User: The target is the LysR-family transcriptional regulator YbdO from Klebsiella pneumoniae.

Target sequence: MANLYDLKKFDLNLLVIFECIYQHLSISKAAAMLFITPSAVSQSLQRLRQQLNDPLFVRVGKGMTPTTACVNLHYHLQQNLEQLEKTINLNNRSELRKRIVIYGPPLFCSVNSHVMINQLCHQANLQIEHHNLTTTESAEELLAYRQADLVFTRMPITNRATICQPYQTVQTLAVCRRAIRDAKRLPR

Starting minibinder sequence: SGEISEYGVQILETETDENGEVISYLVRFKGEEYTIFFPSAPFKVYPYSFPEDLLDNLDKALKEMSERALAARNGDAKMIAKILEEVEASQ

All structures and binding outcomes here come from computation, not measurement.

With the starting binder as the baseline, is E64->Y with V87->Q predicted to be deleterious to binding?

Model: Yes, severely. Binder E64, in helix 1, has no stable contact, while V87, in helix 2, rests against target V175. A polar glutamine may spoil that hydrophobic pairing, but the mutant cannot be placed reliably, and either substitution could be responsible.

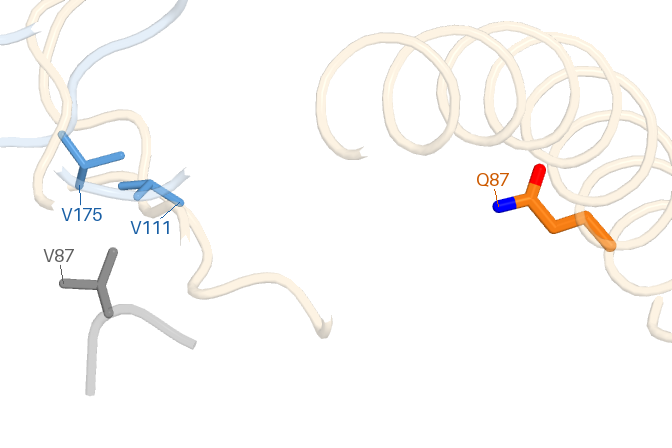
V87->Q overlaid on the baseline pose near target V111 and V175, with the old side chain gray, the new one orange and target residues blue. These views use one predicted model apiece and draw its polar contacts as dashes; only those that persist from model to model count as bonds in the text.

User: Is it correct to say that the Y48->W, S66->L mutant is expected to outperform the baseline?

Model: Incorrect; it is predicted to underperform badly. Binder loop residue Y48 lies against target A161 and I163. Binder S66, in helix 1, meets target V170 and hydrogen-bonds to the Q171 backbone. Leucine cannot make that bond and both replacements add bulk, though the mutant's pose is too uncertain to confirm a cause.

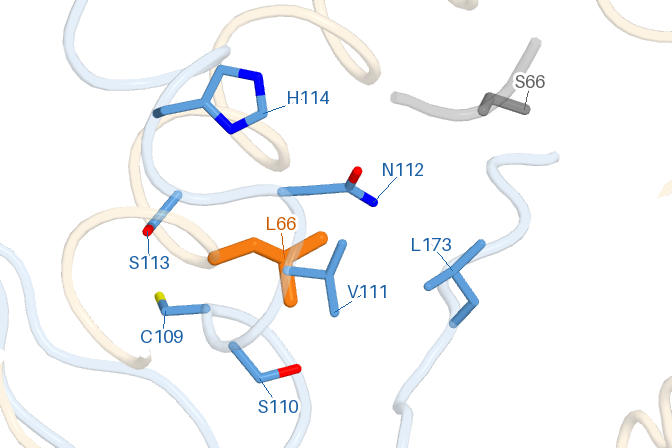
S66->L overlaid on the baseline pose near target S110, V111 and L173.

User: What's the predicted effect of F38->Y with N57->S?

Model: Neutral. Binder position 38, in strand 3, leans on target L173 with either ring, so the hydroxyl seems to add little. In helix 1, N57 only grazes target Q123, and serine remains similarly marginal. The baseline stands.

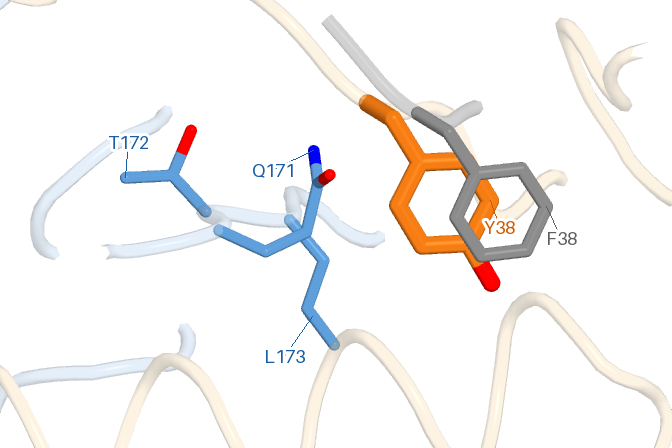
F38->Y beside target Q171, T172 and L173.

User: Would the Y46->F, E86->G mutant be expected to outcompete the baseline for the target?

Model: No, it would plausibly lose. Binder Y46, in strand 4, sits against target L150 and I163 and hydrogen-bonds to Q165. Phenylalanine lacks the hydroxyl for a side-chain bond. Binder E86 has no lasting contact, but glycine could loosen helix 2. With no dependable pose for the mutant, both explanations are inferences.

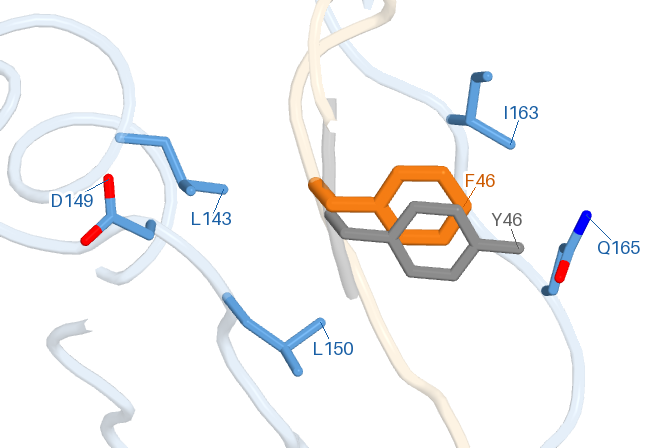
Y46->F near target L150, I163 and Q165.

User: Is L62->F with A69->D predicted to harm binding?

Model: Yes, it is deleterious. Both sit in binder helix 1. L62 contacts target F152 and Y167, whereas phenylalanine keeps F152 and trades Y167 for I102 and F108. Binder A69 nestles against target Q171, T172 and L173, but aspartate only brushes T172. Binder R73 and L84 also lose contacts, so the larger ring or the new charge may unseat the helices.

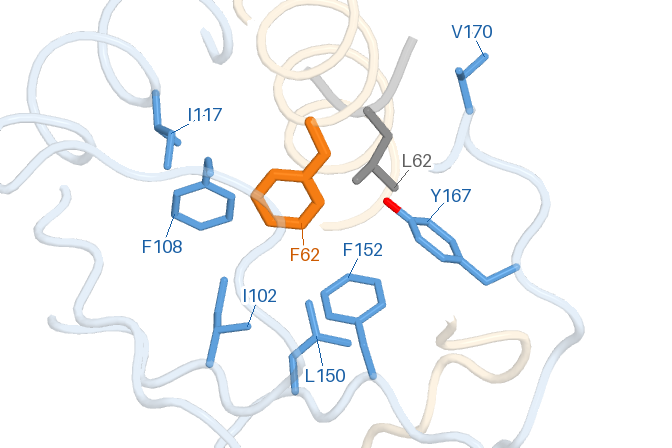
L62->F among target I102, F108, F152 and Y167.

User: Is it correct that D53->Q with N57->H is predicted to beat the baseline?

Model: Incorrect; they are on par. In binder helix 1, position 53 stays clear of the target either way. H57 reaches further than asparagine, hydrogen-bonding to the target Q119 backbone and touching L120 and H122. Binder F50 and L84 lose their contacts with target I100 and V175, however, which may offset that gain.

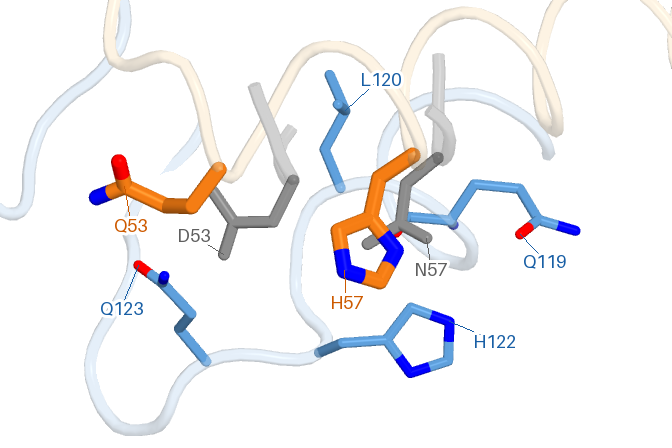
N57->H and D53->Q, with target Q119, L120, H122 and Q123.

User: What's the computed effect of E64->K with M65->L?

Model: Strongly negative. Binder E64 has no regular partner, while its helix 1 neighbour M65 lies against target M116. Branched leucine may fit less well than flexible methionine, or the charge reversal may hurt. The prediction settles on no clear pose, so the cause stays open.

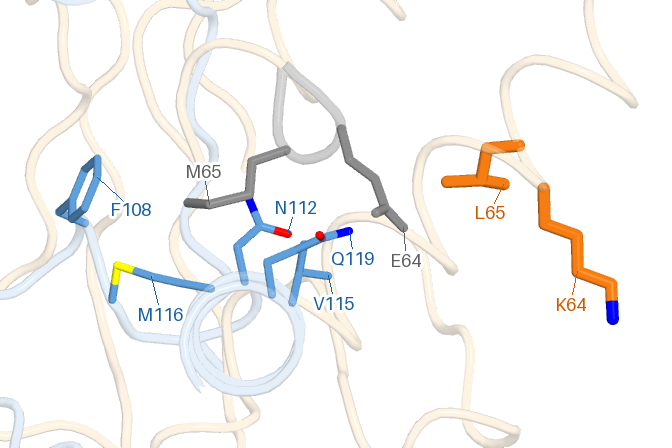
M65->L and E64->K overlaid on the baseline pose near target V115, M116 and Q119.

User: Would M65->F with I83->V outcompete the baseline in the predictions?

Model: No, it would plausibly lose by a wide margin. A rigid ring replaces the methionine facing target M116, and valine shortens the helix 2 side chain that reaches target L173. No trustworthy pose emerges. Both smaller and larger hydrophobic replacements of binder M65 accompany steep losses, hinting that shape matters, though neither is tested alone.

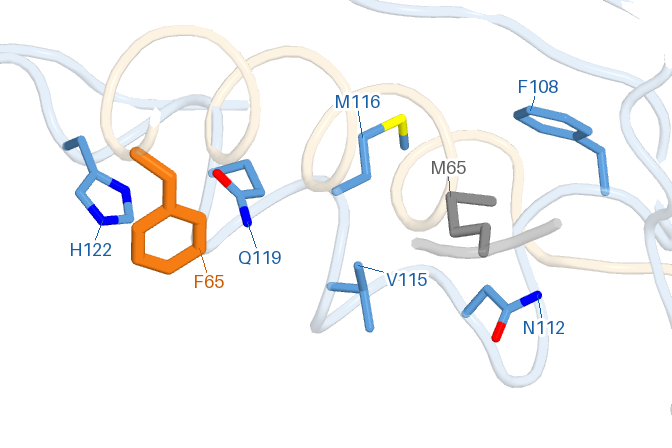
M65->F overlaid on the baseline pose near target F108, V115 and M116.

User: Is Y48->H with E86->Q expected to be deleterious?

Model: No, it is neutral. Binder H48 keeps tyrosine's contacts with target A161 and I163, and adds T162 and a hydrogen bond to the R160 backbone. Binder Q86 just skims target N112. The loop seems to accept a smaller, more polar ring without profiting from it.

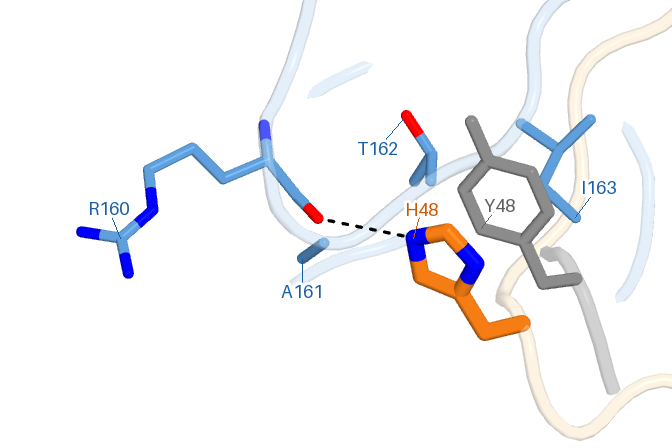
Y48->H alongside target R160, A161, T162 and I163.

User: Is it correct to expect the A69->E, L70->F mutant to outperform the baseline?

Model: Incorrect; it is predicted to underperform. In binder helix 1, A69 fits against target Q171 to L173, and L70 only glances off Q171. The mutant's placement is uncertain. As with aspartate, an acid at 69 may be too large or polar for this spot, but the accompanying phenylalanine could also contribute.

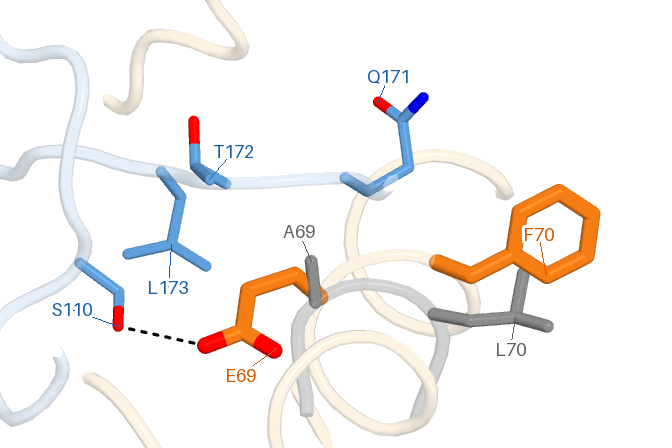
A69->E and L70->F near target Q171, T172 and L173.

User: What's the predicted effect of F43->I with K44->P?

Model: Strongly positive, and this mutant becomes the baseline. In binder strand 4, I43 keeps the backbone hydrogen bond to target T153 but gives up phenylalanine's contacts with R154, M155, P156, C164 and P166. Binder K44 lies along target F152, Q165 and Y167, with a backbone bond to Q165; proline instead meets F152 and V170.

Just upstream, binder S40, A41 and P42 gain contacts with target R154, Q171 and T153 respectively, while P39 and P42 lose backbone bonds. Isoleucine suits strands and proline restricts the backbone, so the pair may favor a better-fitting local shape. Neither can be credited alone.

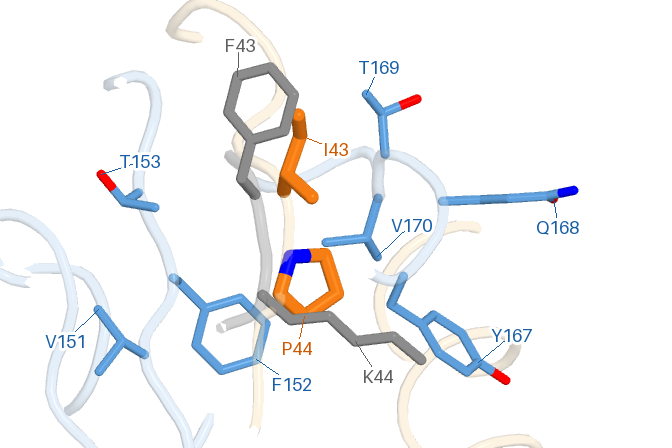
F43->I and K44->P beside target F152, T153, Y167 and V170.

User: Would E52->V with L58->I be expected to outcompete this new baseline?

Model: No, it would plausibly lose. In binder helix 1, valine drops E52's faint contact with target N92, and position 58 switches from target L150 to L120. Binder P42 and P44 also lose their hold on target V170. Both new residues are beta-branched, which suits helices poorly and may disturb the fit.

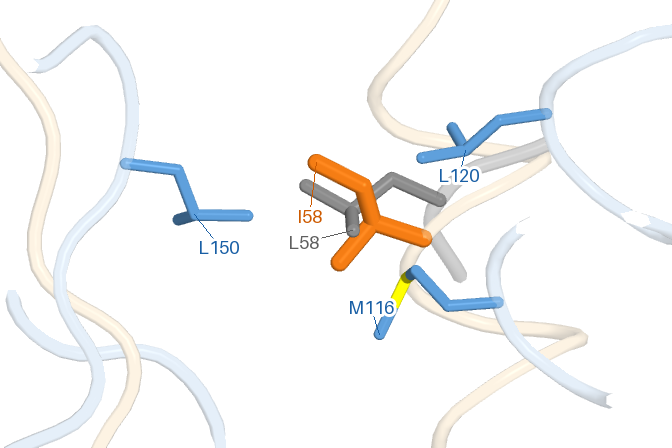
L58->I near target M116, L120 and L150.

User: Is L54->A with E86->Q predicted to be deleterious?

Model: No, it is neutral. Binder L54, in helix 1, rests on target S94 and I100, while alanine only brushes S94 and L120. Position 86 in helix 2 now touches target H114 with either side chain. The leucine's contacts appear dispensable here, and the baseline is unchanged.

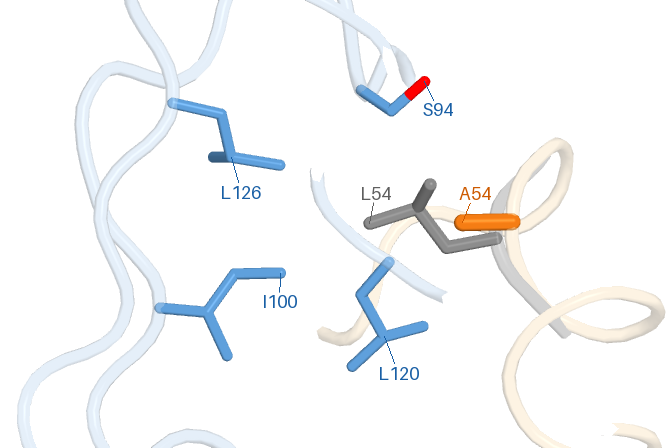
L54->A near target S94, I100, L120 and L126.

User: Is it correct that the R28->K, Y48->S mutant is predicted to outperform the baseline?

Model: Incorrect; performance is on par. In binder strand 2, R28 sits near the like-charged target R185, and lysine makes no persistent contact. Binder S48 exchanges tyrosine's contacts along target A161 to C164 for a backbone hydrogen bond with T162. A ring therefore seems unnecessary at this position.

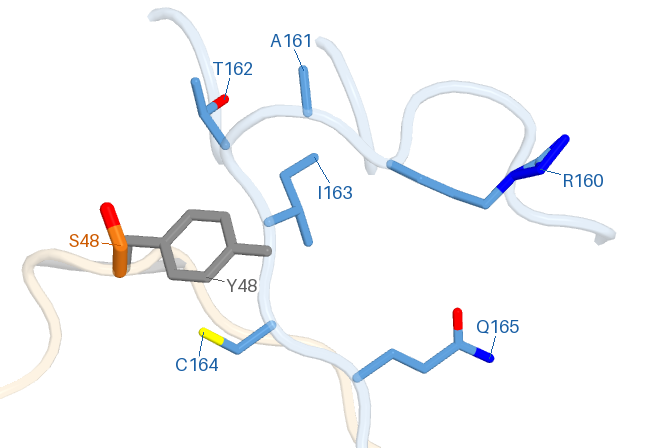
Y48->S alongside target A161, T162, I163 and C164.

User: What's the modelled effect of S49->D with D53->M?

Model: Neutral. In the binder loop, aspartate turns S49's slight contact with target R146 into a salt bridge. In helix 1, D53 hydrogen-bonds to target S94 in this baseline but lies near the acidic E95. Methionine removes both the bonding and the likely repulsion, so gains and losses may cancel.

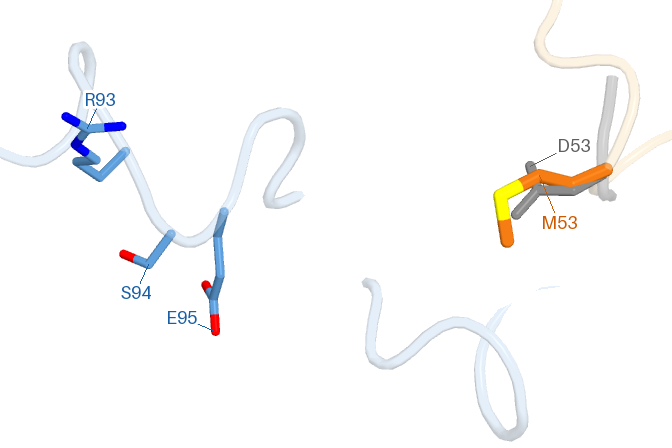
D53->M near target R93, S94 and E95.

User: Would P47->I with L55->K be predicted to outcompete the baseline?

Model: Yes, plausibly it would, and it becomes the baseline. In binder strand 4, P47 contacts target L143 and D149, whereas isoleucine lies against L150 and Y167. A strand-friendly hydrophobic residue may suit that nonpolar patch better. In helix 1, L55 has no regular contact and lysine only grazes target Y167. Binder I36 and P39 also pick up target V175 and T172. The contacts point toward I47, but it is not tested separately.

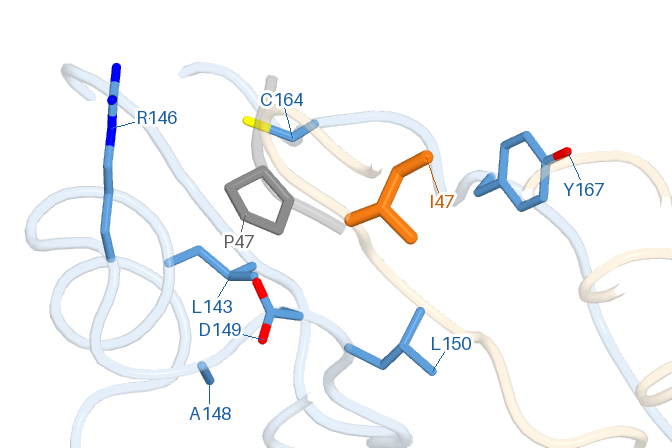
P47->I among target L143, D149, L150 and Y167.

User: Is E32->T with K60->M expected to be deleterious?

Model: No, it is neutral. In binder strand 3, T32 sits more firmly against target R177 than glutamate does, and M60 in helix 1 likewise comes closer to target Q119. Binder N57 loses a hydrogen bond to target H122, and P42 and P44 shed contacts, perhaps balancing these gains. Neither substitution is kept.

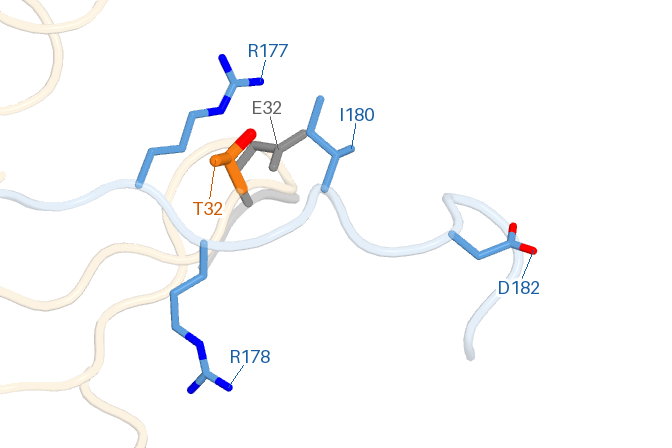
E32->T near target R177 and R178.

User: Which design comes out best overall?

Model: The one carrying F43->I, K44->P, P47->I and L55->K. It is predicted to bind far better than the starting binder, and its interface is modelled with confidence.

Final sequence: SGEISEYGVQILETETDENGEVISYLVRFKGEEYTIFFPSAPIPVYIYSFPEDLKDNLDKALKEMSERALAARNGDAKMIAKILEEVEASQ

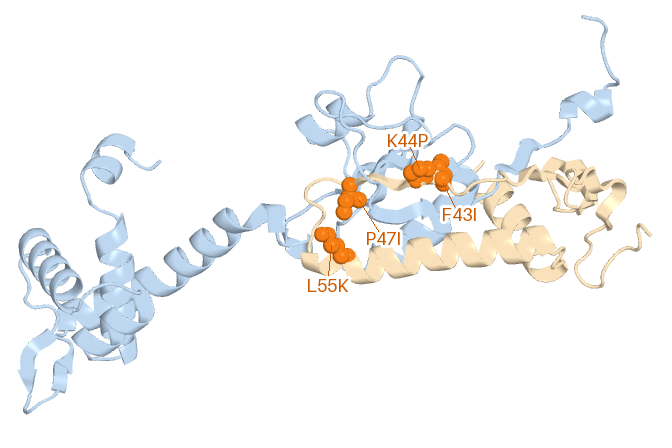
The final complex, with the target pale blue, the binder pale orange and side chains that differ from the start as orange spheres.

User: What does this target want from a binder?

Model: The predictions favor backbone pairing backed by hydrophobic side chains. In the final model, binder E33, T35 and F37 pair with target R178, C176 and A174. Binder strand 4 bonds to target V151 and T153 on one side and Y167, Q168 and V170 on the other. Both improvements involve this strand, where the favored residues are isoleucine at 43 and 47, proline at 44 and the original tyrosine at 46.

On the helices, the predictions favor keeping binder L58 and L62 against target L150, F152 and Y167, flexible M65 against F108 and V115, and small S66 and A69 beside Q171. Nonpolar binder I83 and V87 cover target L173 and V175, and E64 hydrogen-bonds to target Q119.

They disfavor acids at binder position 69, added bulk at 62 or 66, replacing E64 or M65, a polar residue at 87, and glycine or new beta-branched residues in the helices, although each warning rests on paired substitutions. Binder positions 38, 49, 53, 54 and 57 look tolerant, as does 48 for smaller side chains, but extra contacts at these sites bring no predicted gain in binding.